# Designing a nanobody against Fumarase D

The target is bacterial Fumarase D: MISERVSDAYVYGEICQAIGRAAVLLCKSGEPVTKEAIQVMLEIYWEQQNDDFMNVIYEKAINALD

The starting nanobody, numbered sequentially rather than by an antibody scheme: QVQLQESGGGLVQAGGSLRLSCAASGSTSPIPAMGWYRQAPGKQRELVAAIISGGKPRYANSVKGRFTISRDNAANTVYLQMNSLKPEDTAVYYCNVWVLDDGGDVVLYWGQGTQVTVSS

Folding the sequences together gives this model.
Amino acid sequence: MISERVSDAYVYGEICQAIGRAAVLLCKSGEPVTKEAIQVMLEIYWEQQNDDFMNVIYEKAINALD
Amino acid sequence: QVQLQESGGGLVQAGGSLRLSCAASGSTSPIPAMGWYRQAPGKQRELVAAIISGGKPRYANSVKGRFTISRDNAANTVYLQMNSLKPEDTAVYYCNVWVLDDGGDVVLYWGQGTQVTVSS
């Protein structure tokens, strides 16, 4: 049986990747990279899917920038 | 492709209120997020408030408790109720929308801006 628990290091890596994706997209758009703008983009991506794991990742990523 | 029509700016005394409105047209899909940025002279454009299609608002710390964002999804219109205005709120306010392109990237569209001036 595959464990549903994942390591803290794996979770941290996923959080950083989500934040990094948003930051890169802001840079490509010529927009200021701010924590507030990244948080909005994370909310958009969160709303576009309903995977239990990724829901946790987006929530943690948004909170990490508070 | 997306056009934004802003209204509601003006001159107001400190402690006063203004309500900004912005209607979006030209989008064939639901708009994931709508919001307001502002730019004061000599400063970078900053996010003031945003509201996700599900209704969740986000605010800059400097306006939290004083400003309220709302949206009408059927009308693709976003509103910003600005209460307890301070001189430091003086800026050009830009309506904006976040739209997903075919590749899943976020593209931002901007209004022309409306001046808000708060006199002391």

All structures and binding effects described here are computed, not measured.

## CDR2 and CDR3 on the target's helices

The first variant, I52H+W98V+L108K, ranks far lower than the starting design. It yields no reliable binding pose. Originally, binder Ile52 rests against target Glu43 and Glu47, Trp98 covers target Val40, Met41 and Ile44, and Leu108 meets target Glu31. Shrinking Trp98 plausibly leaves that hydrophobic patch poorly covered, though any of the mutations could contribute.

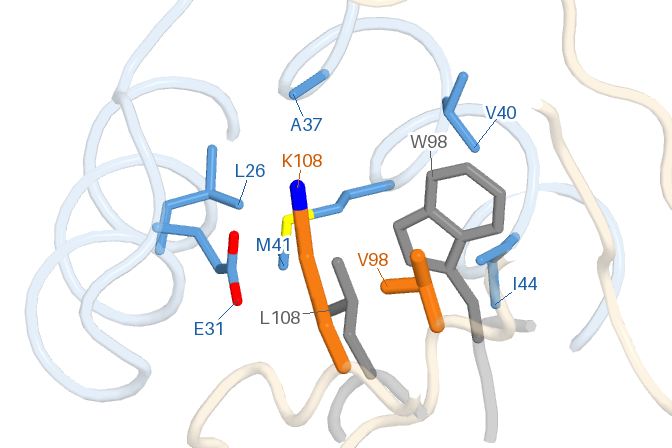
W98V and L108K laid onto the starting pose near target Glu31, Val40, Met41 and Ile44, with old side chains gray, new ones orange and target residues blue. In every panel, a dashed line is a polar contact in that particular model; only those that persist from model to model count as bonds in the text.

K56S+V106I ranks higher and becomes the best design so far. Binder Ser56 gives up lysine's salt bridge to target Glu43. Meanwhile, Ile106 keeps valine's contacts with target Met41 and Tyr45 and also reaches Ile44. Fuller hydrophobic packing may be the reason, although this pair cannot separate the two effects.

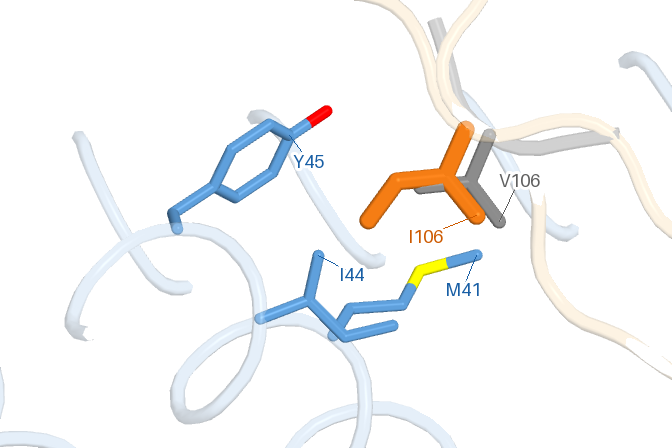
V106I beside target Met41, Ile44 and Tyr45.

## The CDR3 loop

L108M is predicted to be neutral and is not kept. The binder's leucine only grazes target Glu31 and Met41, and methionine similarly brushes Leu26 and Glu31, so little packing seems to be at stake.

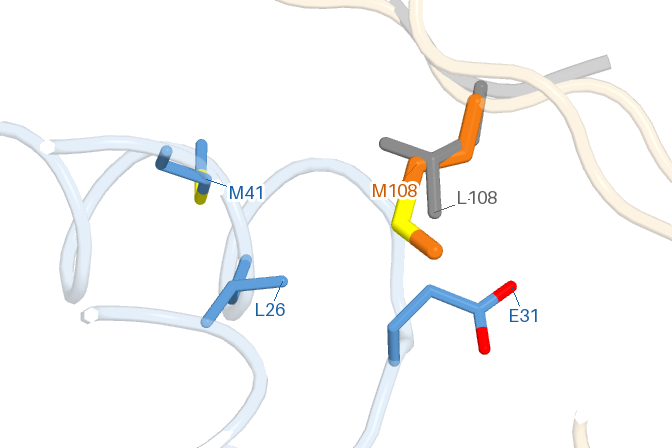
L108M near target Leu26, Glu31 and Met41.

G103W also ranks about level with the best design so far and is set aside. Binder Gly103 lies just within reach of target Arg21, while tryptophan finds no lasting partner. A large side chain presumably adds little unless it has a surface to lie against.

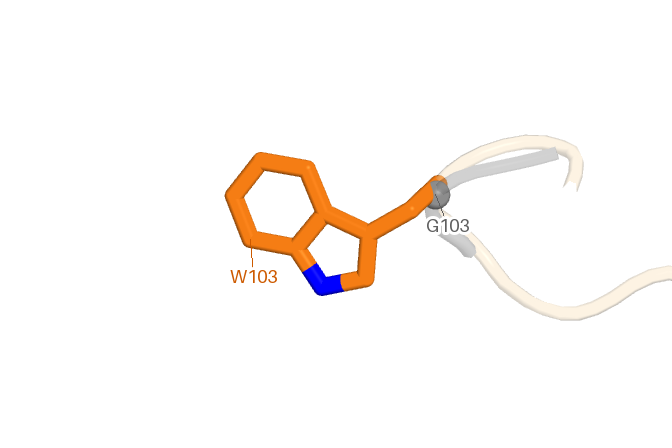
G103W, with no target residue close enough to draw.

L100N ranks lower. The binder trades leucine's packing on target Ile44 and Gln48 for a hydrogen bond to Gln48. Binder Leu108 settles against target Glu31, but Gly104 loses its backbone hydrogen bonds to target Arg21 and Tyr45, and Asp105 loses its salt bridge to Arg21. The new polar contact apparently cannot repay the lost packing and loosened loop.

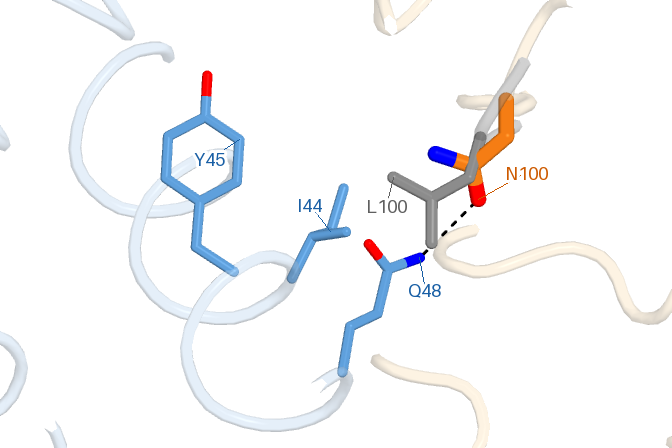
L100N with target Ile44, Tyr45 and Gln48.

L100V+D105T+L108Y is predicted to be strongly deleterious. Binder Val100 still meets target Gln48 but falls short of Ile44. Thr105 lacks aspartate's salt bridge to target Arg21 and hardly reaches Leu25. Tyr108 gains packing on target Ser29 and Glu31, yet binder Trp98 comes away from target Met41. Together, the losses seem to outweigh that gain at the edge.

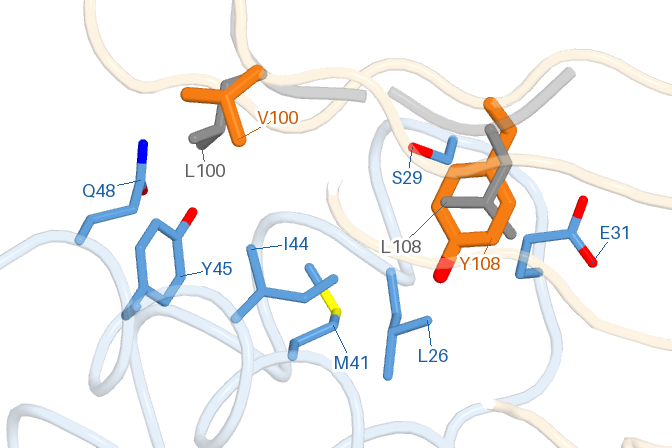
L108Y and L100V near target Ser29, Glu31, Met41, Ile44 and Gln48.

## Around target Val40, Met41 and Ile44

With A50V in CDR2, the ranking is essentially unchanged, so the binder keeps alanine. Both side chains sit against target Val40, while binder Ile52 loses its packing on target Glu47. The extra bulk appears tolerated but brings no advantage.

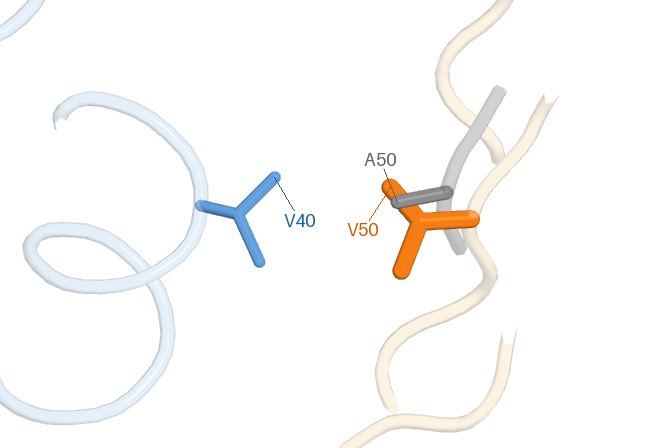
A50V against target Val40.

P32I+I106T ranks far lower, and no dependable pose emerges. In the best design so far, CDR1's Pro32 leans on target Ile44, and binder Ile106 lies against target Met41, Ile44 and Tyr45. Threonine would bring a hydroxyl into that nonpolar setting, a plausible cost, though the change at 32 may share responsibility.

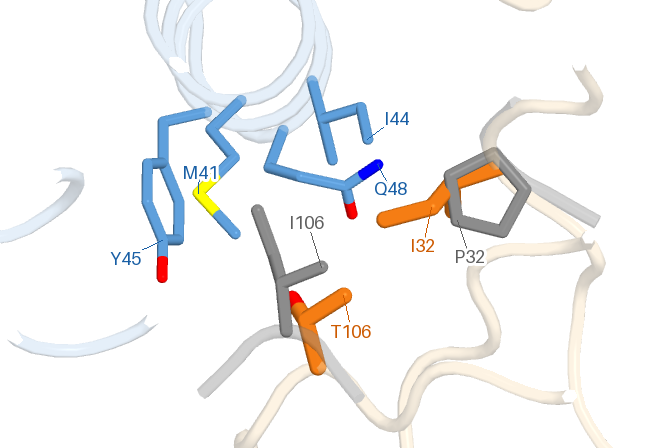
I106T and P32I laid onto the earlier design's pose, with target Met41, Ile44, Tyr45 and Gln48.

The prediction for S56K+W98T is strongly deleterious too. Again the model cannot place the nanobody with confidence. Binder Lys56 was compatible with a pose in the starting design, so suspicion falls on position 98. A small, polar threonine is unlikely to replace tryptophan's spread over target Ala37, Val40, Met41 and Ile44.

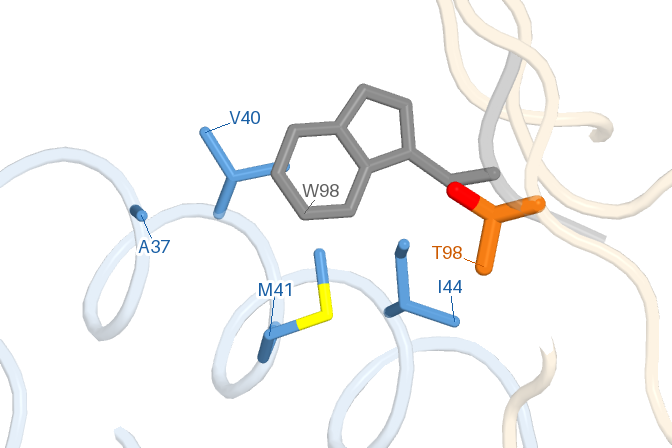
W98T with target Ala37, Val40, Met41 and Ile44.

I106L ranks far lower. Leucine touches the same target residues as isoleucine, namely Met41, Ile44 and Tyr45. However, binder Trp98 loses its packing on Met41, and Gly104 loses its backbone hydrogen bond to Tyr45. Moving the side chain's branch outward probably displaces its neighbours, so shape can matter even between residues of equal size.

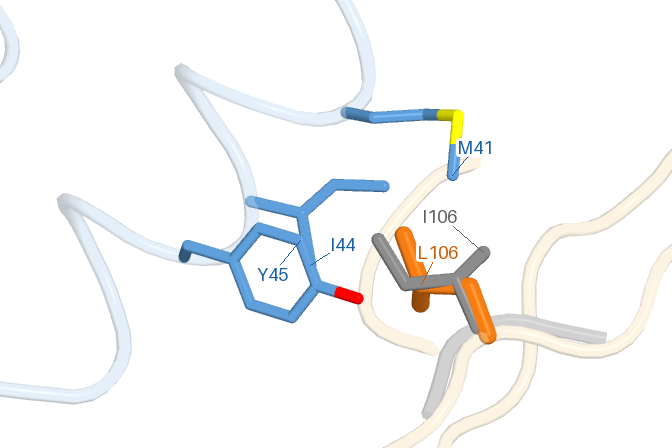
I106L against target Met41, Ile44 and Tyr45.

R58K, in CDR2, is predicted to be deleterious. Lysine preserves the salt bridge to target Glu43 and lies along Gln39, Val40 and Glu43, but it lacks arginine's hydrogen bond to Gln39. Binder Gly104 also loses its bond to target Tyr45. Arginine's broad guanidinium group may be better at serving several partners at once.

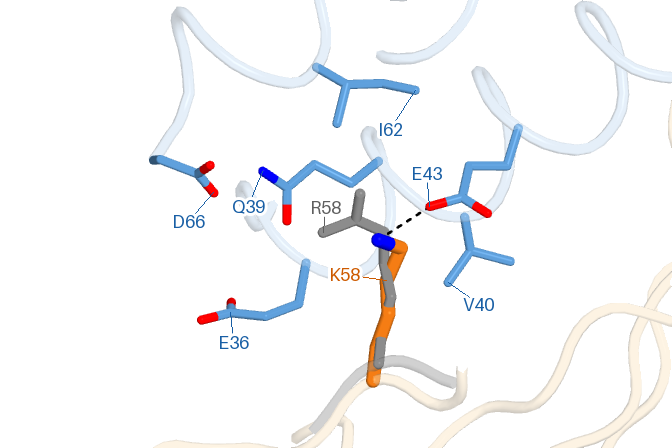
R58K among target Glu36, Gln39, Val40 and Glu43.

P32G ranks higher and is carried forward into the best design so far. The binder's proline packs against target Ile44, whereas glycine scarcely reaches it, so the contacts do not explain the gain. A more flexible CDR1 backbone is one possibility.

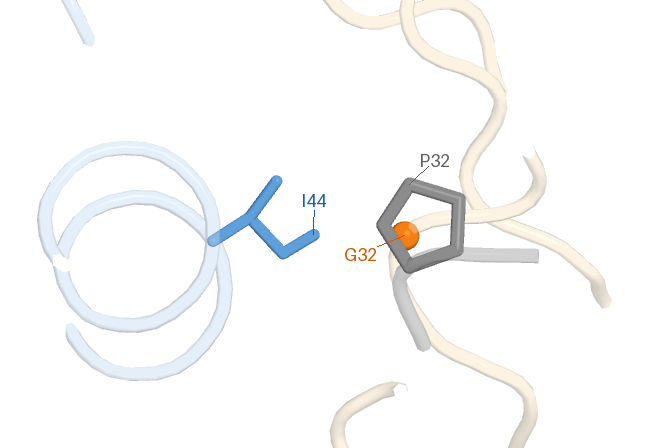
P32G next to target Ile44.

The reversion I106V ranks lower. In this background, binder Val106 contacts target Met41, Ile44 and Tyr45 and even adds a backbone hydrogen bond to Tyr45. The contacts alone would not suggest a loss, but isoleucine's extra methyl group may fill the site more snugly. This supports a role for V106I in the earlier gain.

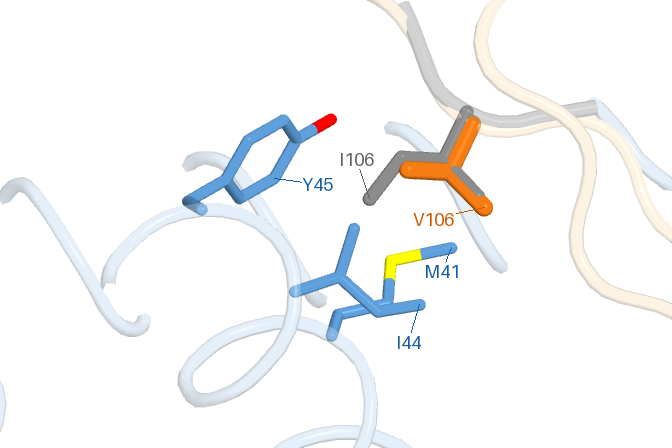
I106V with target Met41, Ile44 and Tyr45.

## CDR2 and the polar edges

I52A+S56R+G104S is predicted to be strongly deleterious. Binder Arg56 gains a salt bridge to target Glu43 and packs against Trp46, and binder Ser53 adds a backbone hydrogen bond to target Glu47. Against that, binder Ala52 and Arg58 lose their packing on Glu43. In CDR3, Ser104 keeps the backbone bond to target Tyr45 but not Arg21, and Asp105 leaves target Leu25. The new contacts apparently cannot offset these scattered losses.

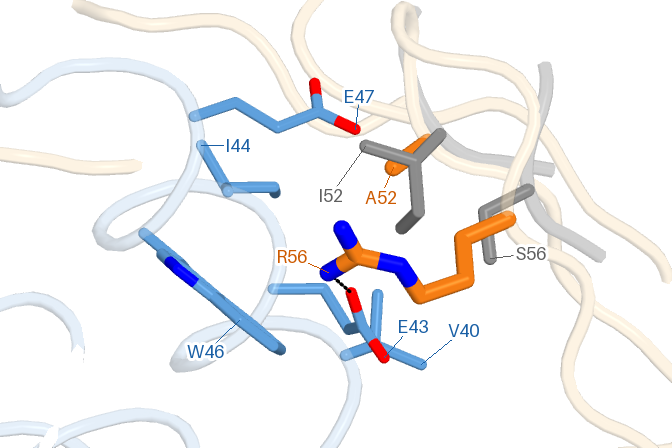
I52A and S56R near target Glu43, Trp46 and Glu47.

G54S+G104R ranks lower. Both binder positions retain their backbone hydrogen bonds, 54 to target Glu47 and 104 to target Arg21 and Tyr45, and Ser54 adds another bond to Glu47. The contacts therefore leave the drop unexplained. Either turn might need glycine's backbone freedom, or Arg104 might repel the target's Arg21.

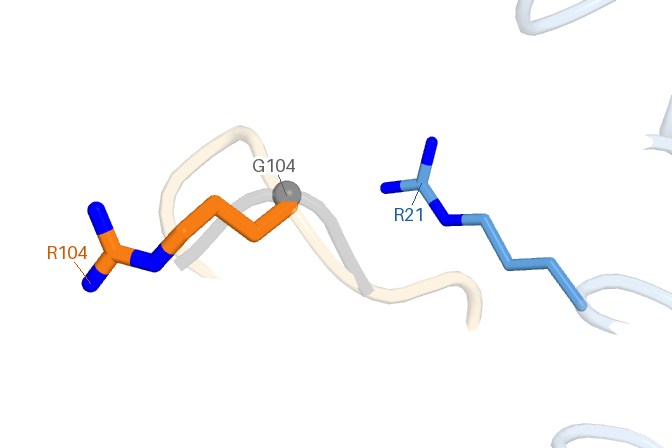
G104R beside target Arg21.

P57I comes out neutral and is not adopted. Neither proline nor isoleucine at this CDR2 position makes sustained contact with the target, which fits the lack of effect.

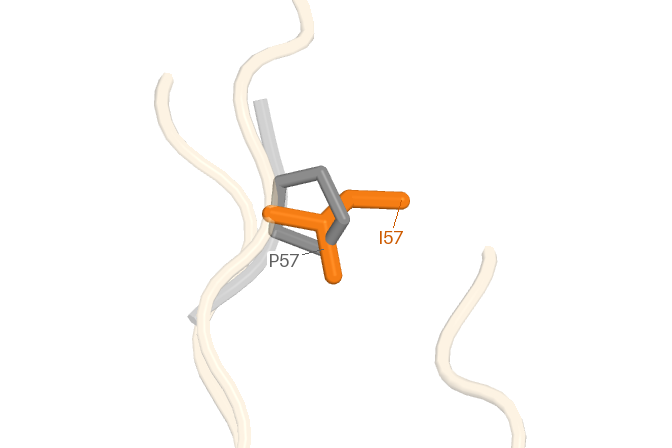
P57I, with no target residue near enough to be shown.

## Binder position 98 and the surrounding contacts

I52T+W98F+L108M ranks higher, making it the best design so far. Binder Thr52 keeps isoleucine's packing on target Glu43 and adds both packing and a hydrogen bond to Glu47. Phe98 still covers target Val40, Met41 and Ile44, though not Ala37, and Met108 rests against target Glu31. Elsewhere, the binder loses Arg45's salt bridge to Glu31, Ser53's hydrogen bond to Glu47 and Arg58's packing on Glu43.

Threonine's hydroxyl suits an acidic neighbour, and phenylalanine preserves a flat, nonpolar face. L108M alone was neutral earlier, which hints that the other mutations matter more, but neither is isolated.

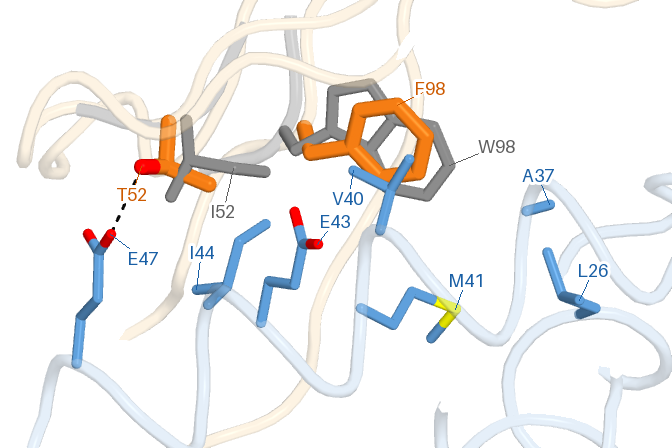
W98F and I52T with target Val40, Met41, Glu43, Ile44 and Glu47.

F98M+D105L ranks far lower. Binder Met98 meets the same target residues as phenylalanine, and Leu105 lies against target Leu25 as aspartate did. The visible loss is binder Gly104's backbone hydrogen bond to target Tyr45. A flexible methionine may support CDR3 less well than a ring, or removing the negative charge near target Arg21 may be costly.

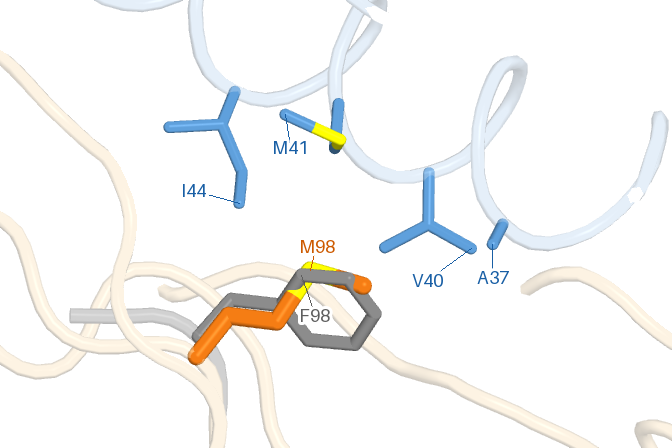
F98M with target Ala37, Val40, Met41 and Ile44.

## What Fumarase D wants from a binder

The best design overall carries P32G+I52T+K56S+W98F+V106I+L108M and ranks far higher than the start, with a confidently predicted interface.

Its sequence is: QVQLQESGGGLVQAGGSLRLSCAASGSTSPIGAMGWYRQAPGKQRELVAAITSGGSPRYANSVKGRFTISRDNAANTVYLQMNSLKPEDTAVYYCNVFVLDDGGDIVMYWGQGTQVTVSS

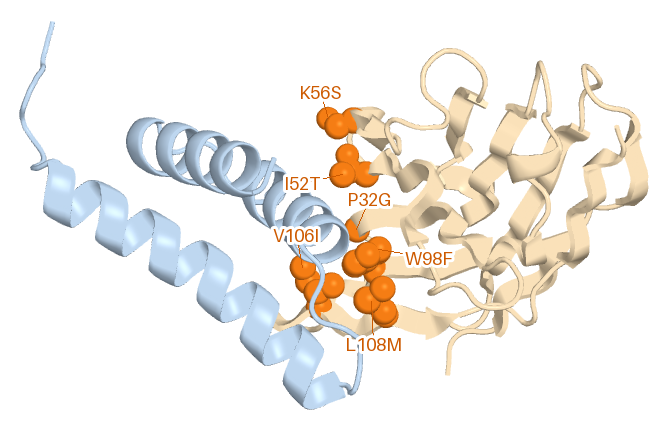
The whole final complex, with the target pale blue, the binder pale orange and side chains that differ from the start as orange spheres.

The predictions favor close hydrophobic coverage of target Val40, Met41, Ile44 and Tyr45. On the binder, that means isoleucine at 106 rather than leucine or valine, leucine at 100 beside target Gln48, and an aromatic ring at 98. Every variant without that ring ranks far lower, although each also carries other mutations.

Around this patch, the predictions favor binder Arg58 paired with target Glu43, and Thr52 and the Gly54 backbone bonding to target Glu47. Binder Gly104 and Asp105 are worth keeping beside target Arg21, Leu25 and Tyr45, since variants that break Gly104's backbone bonds consistently rank lower. Glycine is preferred over proline at binder position 32, while 50, 57, 103 and 108 tolerate the single mutations tried.

The changes to avoid are those that thin the hydrophobic packing or disturb CDR3. In these predictions, an added hydrogen bond or salt bridge does not make up for either.